# Sequence changes in a nanobody against a Nostoc DUF29 protein

The target is a DUF29 family protein from Nostoc.

Target sequence: MLNLGLDKLLWLMTQELWDLRRSILDGRYDDALVIVDELELMSRKSYIRNIRSFLIRLIIHLIKNQVEQKLTNSWVASIKGSILEIQDLNLQDNKTSHYVKQGEWEDLLDAAYDAAIDPASAEIFDGLYTPKRLQAMVEKTLIMSVGKDFLNLTYTNSQKSLPGAVDEMLSELPGGQEWQEGK

Starting nanobody, numbered sequentially along the chain: QVQLQQSGGGLVQAGGSLRLSCAASGRTDSSYSMGWFRQAPGKEREFVGGINGGDGSTTYADSVRGRFTISRDDAKATVYLQMNSLKPEDTAVYYCATNEGKFRAFLWGRKLIWGQGTQVTVSS

A model of the two together, with the target as the first chain:
């Protein structure tokens, strides 16, 4: 899947805004409504693409945790930061709607898992396992369910309460109690 | 420490149903997570499904989704695996496991408490 960079997306949106202005000034209101619809679709695609990127980072670190059975400060920062960013991106401007609803994560998690295998394979024990070997070692369904558990916290917690809820769940991962206790 | 006692299982024809039980002793609350695993002859143990201690939400491996259901009876400190529409490939020893955690994330940790295992055999 081609991933458009943020700068290119902003340029495309600027062109659409210019076209929208011209459509209104020229009295072409049907064209203007089409452009509004296109801008809404582009905005939605941008948010979902960014959410997917953070989801992949989350899944990479869950795989690393399962295989290496440890939890480092760096891995906590990656897991927690990814979940916080996903919450922020997922809430639409009306502050009540979500781009991805609570029941809609399965396909995104499945794709994120597939995308996470190569990066995780390269990082775990300095690349000890090939992607194929790593897939045989990892419990995919459990990884995806734990990822879903973290994501579900984003719907039941405010931005202020979410970090604490994530820490509580992190403390139950392998190595999590040691991390929580500063060991 | 929690101890897990399994019951149920046996021989059933394809398309049939069984219910497995996993009773916890040595702990009186019911807010812990439980996982079900299975191991067929000559294969590695695989995750079947789990129930979250916090909100009671369940998840299932793709191979059993729609056919298996996990439930919990808090009064009996017991978790059940209801297996419907059984297939010969469901034949395995089934295990329940926990480490008394609130979230099922711990189920891939190495310090799990395991039940003794229950044989399920599905004839064609």
């Amino acid at each position: 899947m081609l991933n458009l960079g943020l700068d290119k997306l902003l340029w495309l949106m600027t062109q659409e805004l210019w076209d929208l202005r011209r459509s209104i000034l020229d009295g072409r209101y049907d064209d203007a409504l089409v452009i509004v619809d296109e801008l809404e679709l582009m905005s939605r695609k941008s948010y979902i693409r960014n959410i997917r990127s953070f989801l992949i980072r989350l899944i990479i670190h869950l795989i690393k945790n399962q295989v290496e059975q440890k939890l480092t400060n760096s891995w906590v920062a990656s897991i927690k930061g990814s979940i916080l960013e996903i919450q922020d991106l997922n809430l639409q401007d009306n502050k009540t709607s979500h781009y991805v609803k609570q029941g809609e994560w399965e396909d995104l998690l499945d794709a994120a898992y597939d995308a996470a295998i190569d990066p995780a394979s390269a990082e775990i024990f300095d690349g000890l396992y090939t992607p194929k070997r790593l897939q045989a070692m990892v419990e995919k369904t459990l990884i995806m369910s734990v990822g879903k558990d973290f994501l579900n916290l984003t719907y039941t917690n405010s931005q202020k309460s979410l970090p604490g809820a994530v820490d509580e769940m992190l403390s139950e991962l392998p190595g999590g109690q040691e991390w929580q206790e500063g060991k | 420490q929690v101890q897990l006692q399994q019951s149920g299982g046996g021989l059933v024809q394809a398309g049939g149903s069984l219910r497995l039980s996993c009773a916890a002793s040595g702990r009186t609350d019911s807010s812990y997570s439980m996982g079900w695993f299975r191991q067929a002859p000559g294969k590695e143990r695989e995750f079947v499904g789990g129930i979250n201690g916090g909100d009671g939400s369940t998840t299932y491996a793709d191979s059993v989704r729609g056919r298996f259901t996990i439930s919990r009876d808090d009064a009996k400190a017991t978790v059940y695996l209801q297996m419907n529409s059984l297939k010969p490939e469901d034949t395995a020893v089934y295990y329940c496991a926990t480490n008394e955690g609130k979230f099922r994330a711990f189920l891939w940790g190495r310090k799990l408490i395991w039940g003794q295992g229950t044989q399920v055999t599905v004839s064609s």

Nothing here is measured in an assay: all structures and effects on binding are computed predictions.

1. The first mutant, A105L, enlarges a CDR3 alanine that rests against target Val146. Predicted affinity after the change is greatly reduced. The model cannot place the mutant reliably, which suggests that leucine needs more room than this site offers.

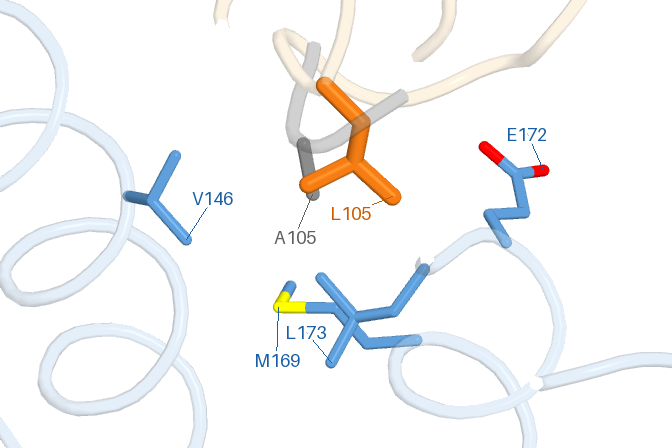
A105L with target Val146, Met169, Glu172 and Leu173; the old side chain is gray, the new one orange and target residues blue. These views use one predicted model apiece and draw its polar contacts as dashes; the text follows the consensus of the predictions, so the two can differ.

2. W108Y replaces a CDR3 tryptophan that hydrogen-bonds to target Asn65 and covers a nonpolar patch including Leu142, Ile143, Val146 and Pro174. For this mutant, predicted affinity falls sharply relative to the parent sequence. No dependable complex emerges; tyrosine's hydroxyl may suit that patch poorly.

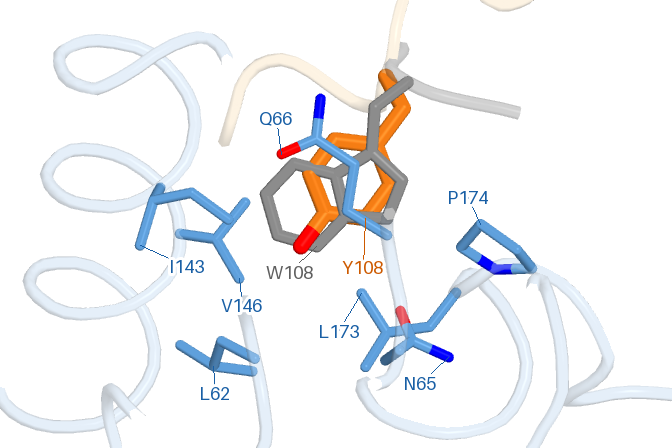
W108Y with target Asn65, Ile143, Val146 and Pro174.

3. S57D puts a negative charge in CDR2, where serine only grazes target Asp149. With this change, the modelled association seems to improve, and the mutant becomes the parent sequence. Asp57 forms a salt bridge with target Lys148, the likely source of the gain. Binder Thr59 also gains a hydrogen bond to target Ser145, although binder Arg104 now lies near the like-charged Lys148.

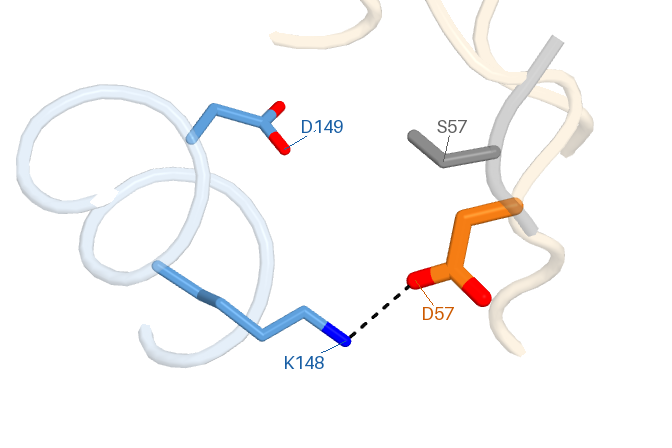
S57D with target Lys148 and Asp149.

4. T59Y, K102H, A105L and G109I come together. On the target, Thr59 hydrogen-bonds to Ser145, Lys102 makes a backbone hydrogen bond with Glu172, Ala105 meets Val146 and Leu173, and Gly109 skims Gln69 and Pro174. The combination greatly weakens predicted binding. No reliable placement is found, and A105L, damaging alone, may be sufficient cause.

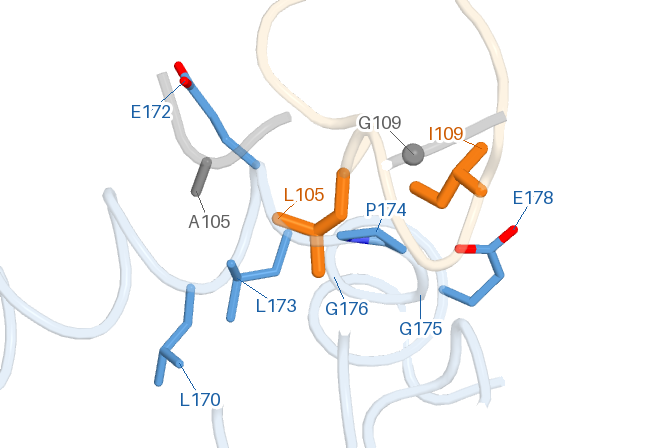
A105L and G109I overlaid on the parent's pose, with target Glu172, Leu173 and Pro174.

5. This mutant combines N52D, F103N, R104E and F106I. Binder Phe103 lies against target Glu168, Met169 and Glu172, and Arg104 pairs with target Asp149, while binder Asn52 and Phe106 make marginal contact. Predicted affinity is much reduced, with no trustworthy complex. Plausibly the new acids repel Asp149 and Asn103 loses the ring's packing, but these effects are not separated.

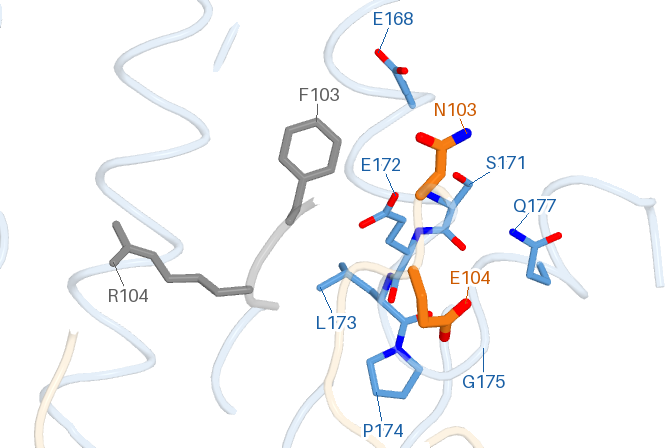
F103N and R104E overlaid on the parent's pose, with target Glu168, Ser171 and Glu172.

6. W108L exchanges the tryptophan on the target's nonpolar patch for a smaller, aliphatic residue. Predicted affinity rises relative to the parent sequence, and the change is carried forward. Leu108 gives up target Asn65 and Leu173 but keeps Gln66, Leu142, Ile143, Val146, Pro174 and a backbone hydrogen bond with Gln69. Binder Arg104 loses contact with Leu142. Given the tyrosine result, nonpolar fit seems to matter more here than an aromatic ring.

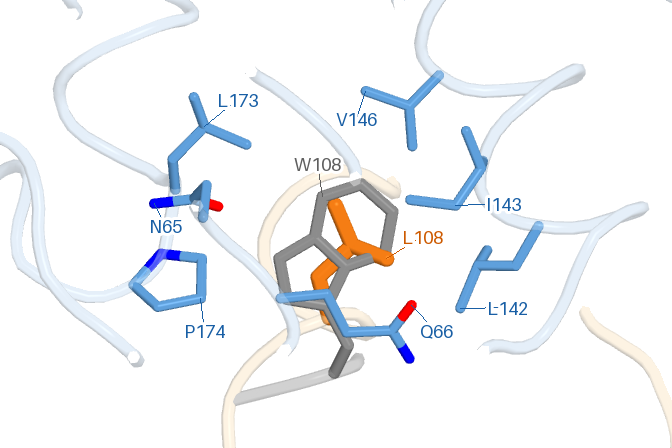
W108L with target Gln66, Leu142, Ile143, Val146 and Pro174.

7. F103W, R104Y, F106W and L108M alter CDR3 where it meets target Met169, Asp149, Glu172 and the nonpolar patch, respectively. With these changes, the modelled association seems to deteriorate severely. The binder has no well-defined position, perhaps because of added bulk and the loss of Arg104's charge.

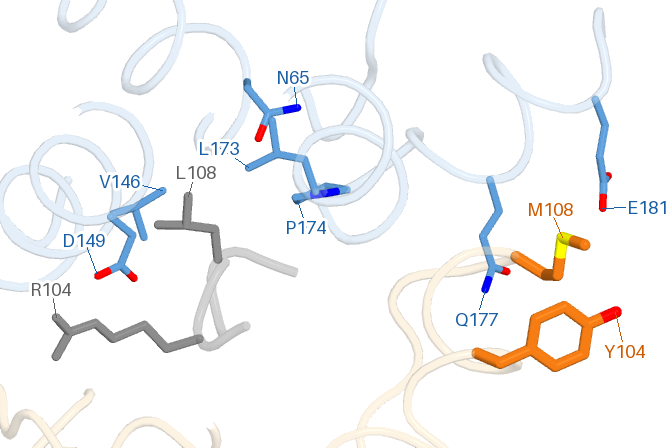
L108M and R104Y overlaid on the parent's pose, with target Val146, Asp149 and Leu173.

8. N52P, A105L, L107R and R110Y change binder residues that respectively brush target Asp149 and contact Leu173, Leu142 and Gln69. Together they strongly weaken predicted binding, leaving no credible complex. A105L is again a suspect, and a charged Arg107 may be unwelcome beside the target's leucine.

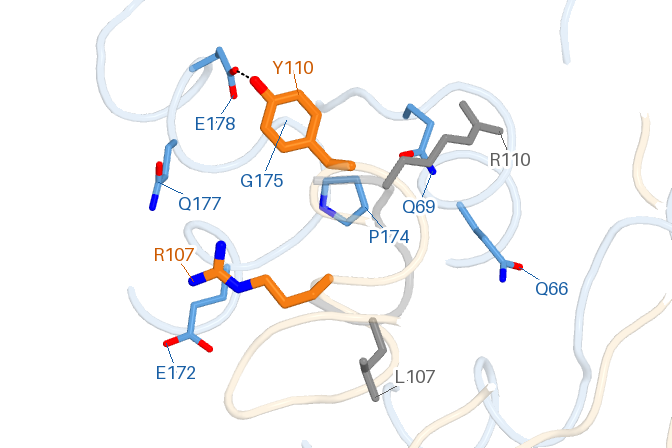
R110Y and L107R with target Gln66, Gln69, Glu172 and Pro174.

9. R110N shortens a CDR3 residue that leans on target Gln69 and shares a backbone hydrogen bond with it. Predicted affinity after this change is greatly reduced. The model settles on no binding arrangement, so the long, charged side chain may be needed in this parent sequence, although the contacts do not show why.

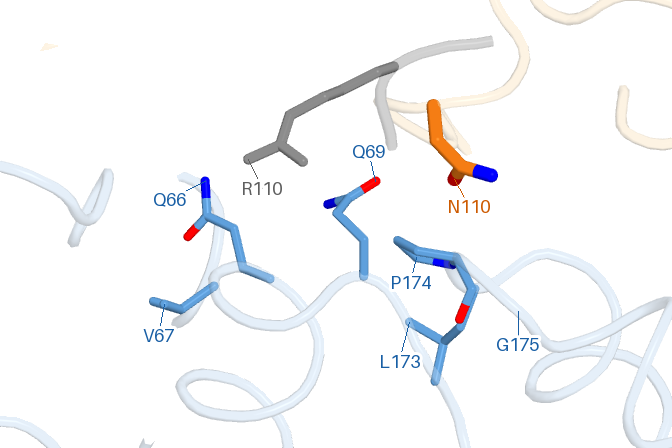
R110N overlaid on the parent's pose, with target Gln66, Val67 and Gln69.

10. R104L, F106A, L108W and R110N affect the binder's salt bridge to target Asp149, its faint contact with Glu172, and its packing on the nonpolar patch and Gln69. For this mutant, predicted affinity falls. Leu104 scarcely reaches the target and Leu107 leaves target Leu142, although Trp108 covers the patch, Asn110 keeps the backbone bond and binder Asn52 gains a hydrogen bond to Asp149. The missing salt bridge probably contributes.

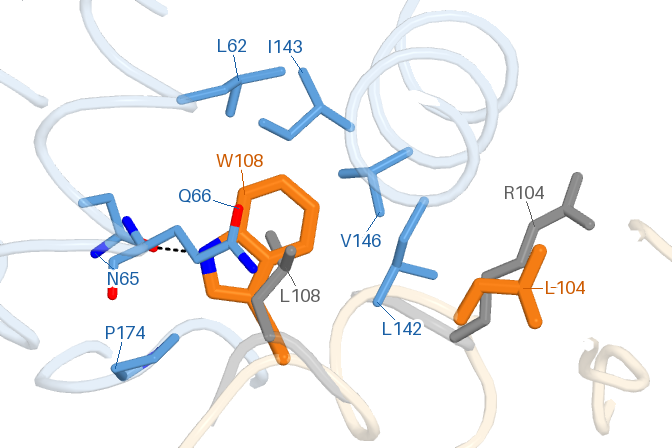
L108W and R104L with target Leu62, Gln66, Leu142 and Val146.

11. R104L alone removes the arginine that lies along target Ser145 and pairs with Asp149. The modelled association seems to deteriorate markedly, and no reliable complex remains. This supports a need for that salt bridge, which leucine cannot form.

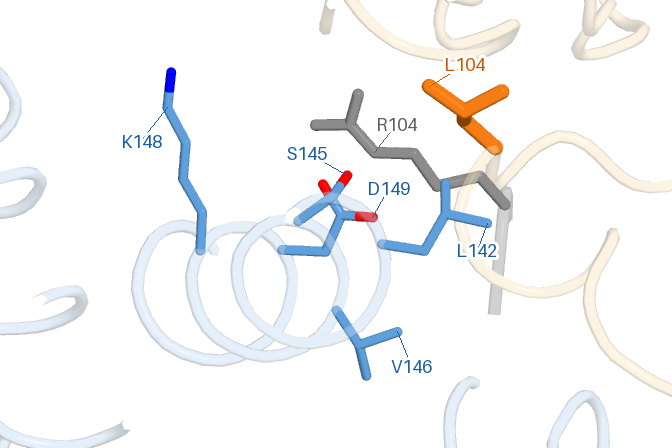
R104L with target Ser145, Lys148 and Asp149.

12. This mutant carries G54A, N99G, F106A and R110N. Binder Gly54 in CDR2 and Asn99 in CDR3 have no lasting target contact, Phe106 grazes target Glu172, and Arg110 holds target Gln69. The set strengthens predicted binding and enters the parent sequence. Asn110 keeps both Gln69 contacts, while positions 54, 99 and 106 gain none. Framework Phe47 adds a backbone hydrogen bond with target Glu139 and contact with Thr141, and binder Ala105 now meets Glu172. Since R110N alone is damaging, its companions apparently compensate, perhaps by reshaping CDR3, but no single change can be credited.

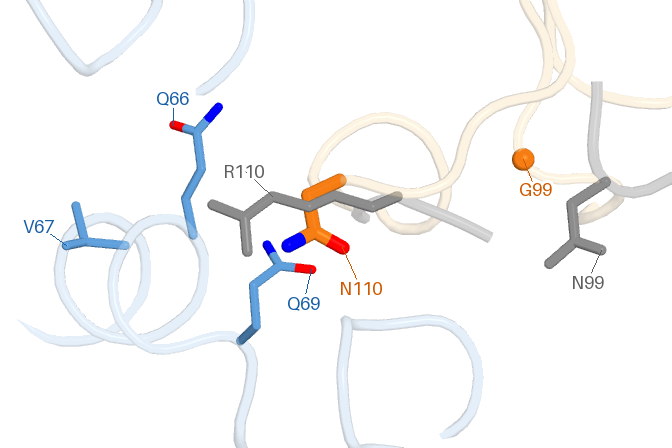
R110N and N99G with target Gln66, Val67 and Gln69.

13. G109N adds a side chain to a CDR3 glycine in light contact with target Gln69 and Pro174. Predicted affinity is sharply reduced. The binder cannot be placed with confidence; the loop may need glycine's small size or backbone freedom.

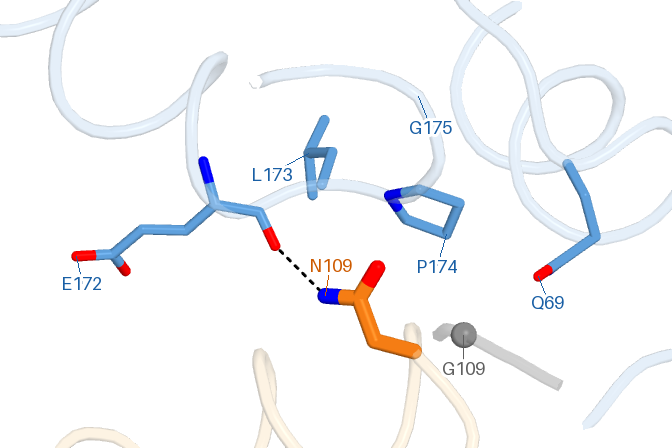
G109N with target Gln69, Leu173 and Pro174.

14. A105R puts a long, positive side chain where the binder's alanine meets target Glu172 and Leu173. Predicted affinity falls steeply relative to the parent sequence. Arg105 forms salt bridges with target Asp149 and Glu172 and adds packing on Val146 and Met169, yet binder Asp57 and Lys102 lose their bridges to target Lys148 and Glu168. As with leucine, bulk here probably disturbs the wider fit.

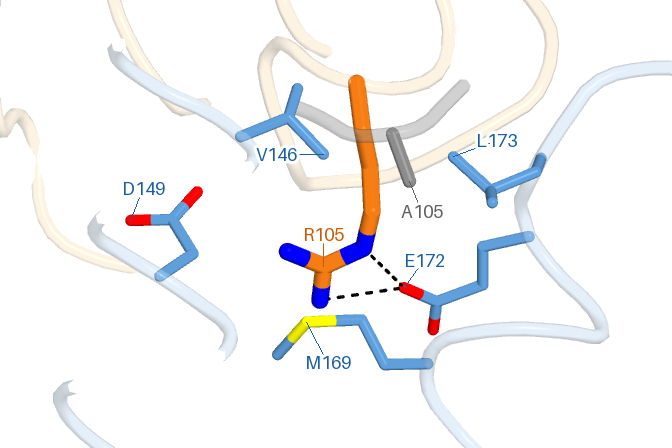
A105R with target Val146, Asp149, Met169 and Glu172.

15. D57Y, G101L, R104K and L107I come together. Binder Asp57 and Arg104 pair with target Lys148 and Asp149, Gly101 brushes target Glu172, and Leu107 sits against target Leu142. The modelled association seems to deteriorate greatly, with no dependable arrangement. Losing the Asp57 bridge may contribute, but the conservative changes cannot be judged separately.

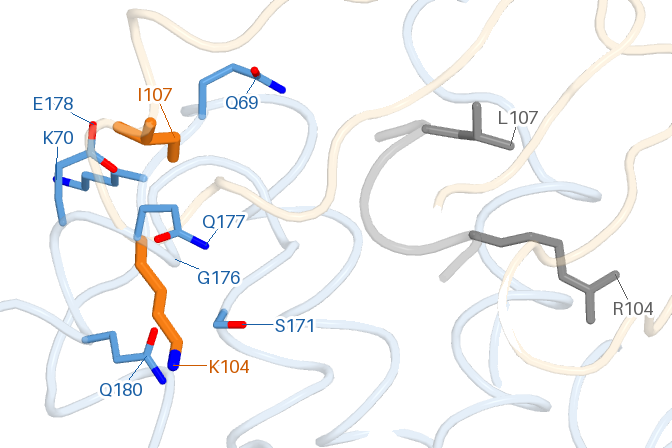
L107I and R104K overlaid on the parent's pose, with target Gln69, Lys70, Gln177 and Glu178.

16. K102F replaces a CDR3 lysine that has a salt bridge to target Glu168 and a backbone hydrogen bond with Glu172. This aromatic substitution greatly weakens predicted binding. No reliable complex results, plausibly because phenylalanine cannot complement this acidic surface.

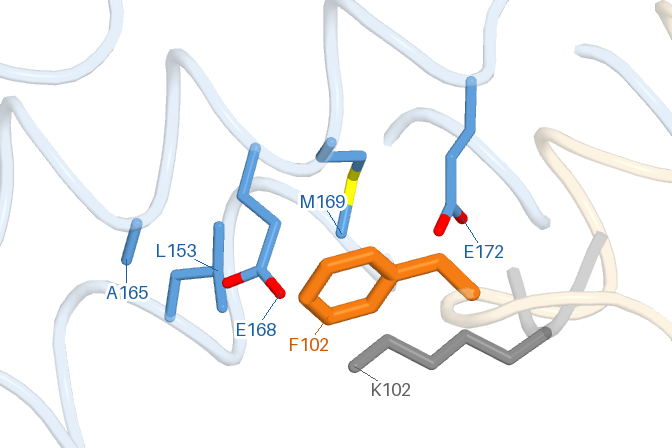
K102F with target Glu168, Met169 and Glu172.

The best design overall is mutant 12, which carries G54A, S57D, N99G, F106A, W108L and R110N. It has a confidently modelled interface and is predicted to bind far better than the starting nanobody.

Final sequence: QVQLQQSGGGLVQAGGSLRLSCAASGRTDSSYSMGWFRQAPGKEREFVGGINGADGDTTYADSVRGRFTISRDDAKATVYLQMNSLKPEDTAVYYCATGEGKFRAALLGNKLIWGQGTQVTVSS

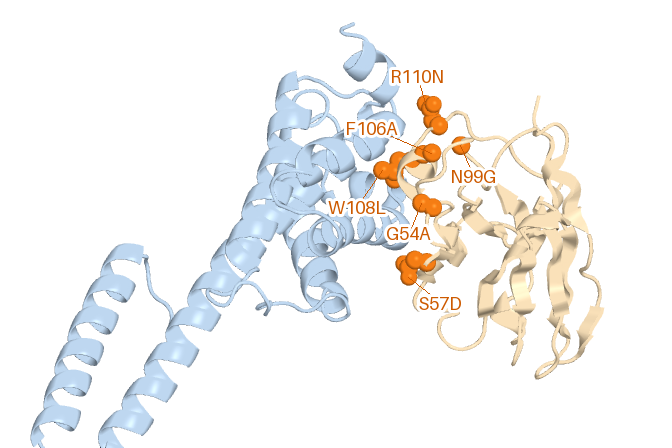
The final complex, with the target pale blue, the binder pale orange and side chains that differ from the start as orange spheres.

The predictions favor a nonpolar center flanked by complementary charges. Binder Leu108 covers the target patch around Leu142, Ile143 and Val146, supported by binder Leu107 and Phe47 on Leu142, while Phe103 lies on the target helix bearing Met169. Binder Asp57, Arg104, Lys102 and framework Arg65 pair with target Lys148, Asp149, Glu168 and Glu106, respectively. Binder position 110 holds target Gln69, with asparagine favored only alongside G54A, N99G and F106A.

The predictions also favor keeping binder Ala105 and Gly109 small. They disfavor tyrosine at 108, nonpolar replacements for Lys102 or Arg104, and new contacts that come at the cost of established salt bridges.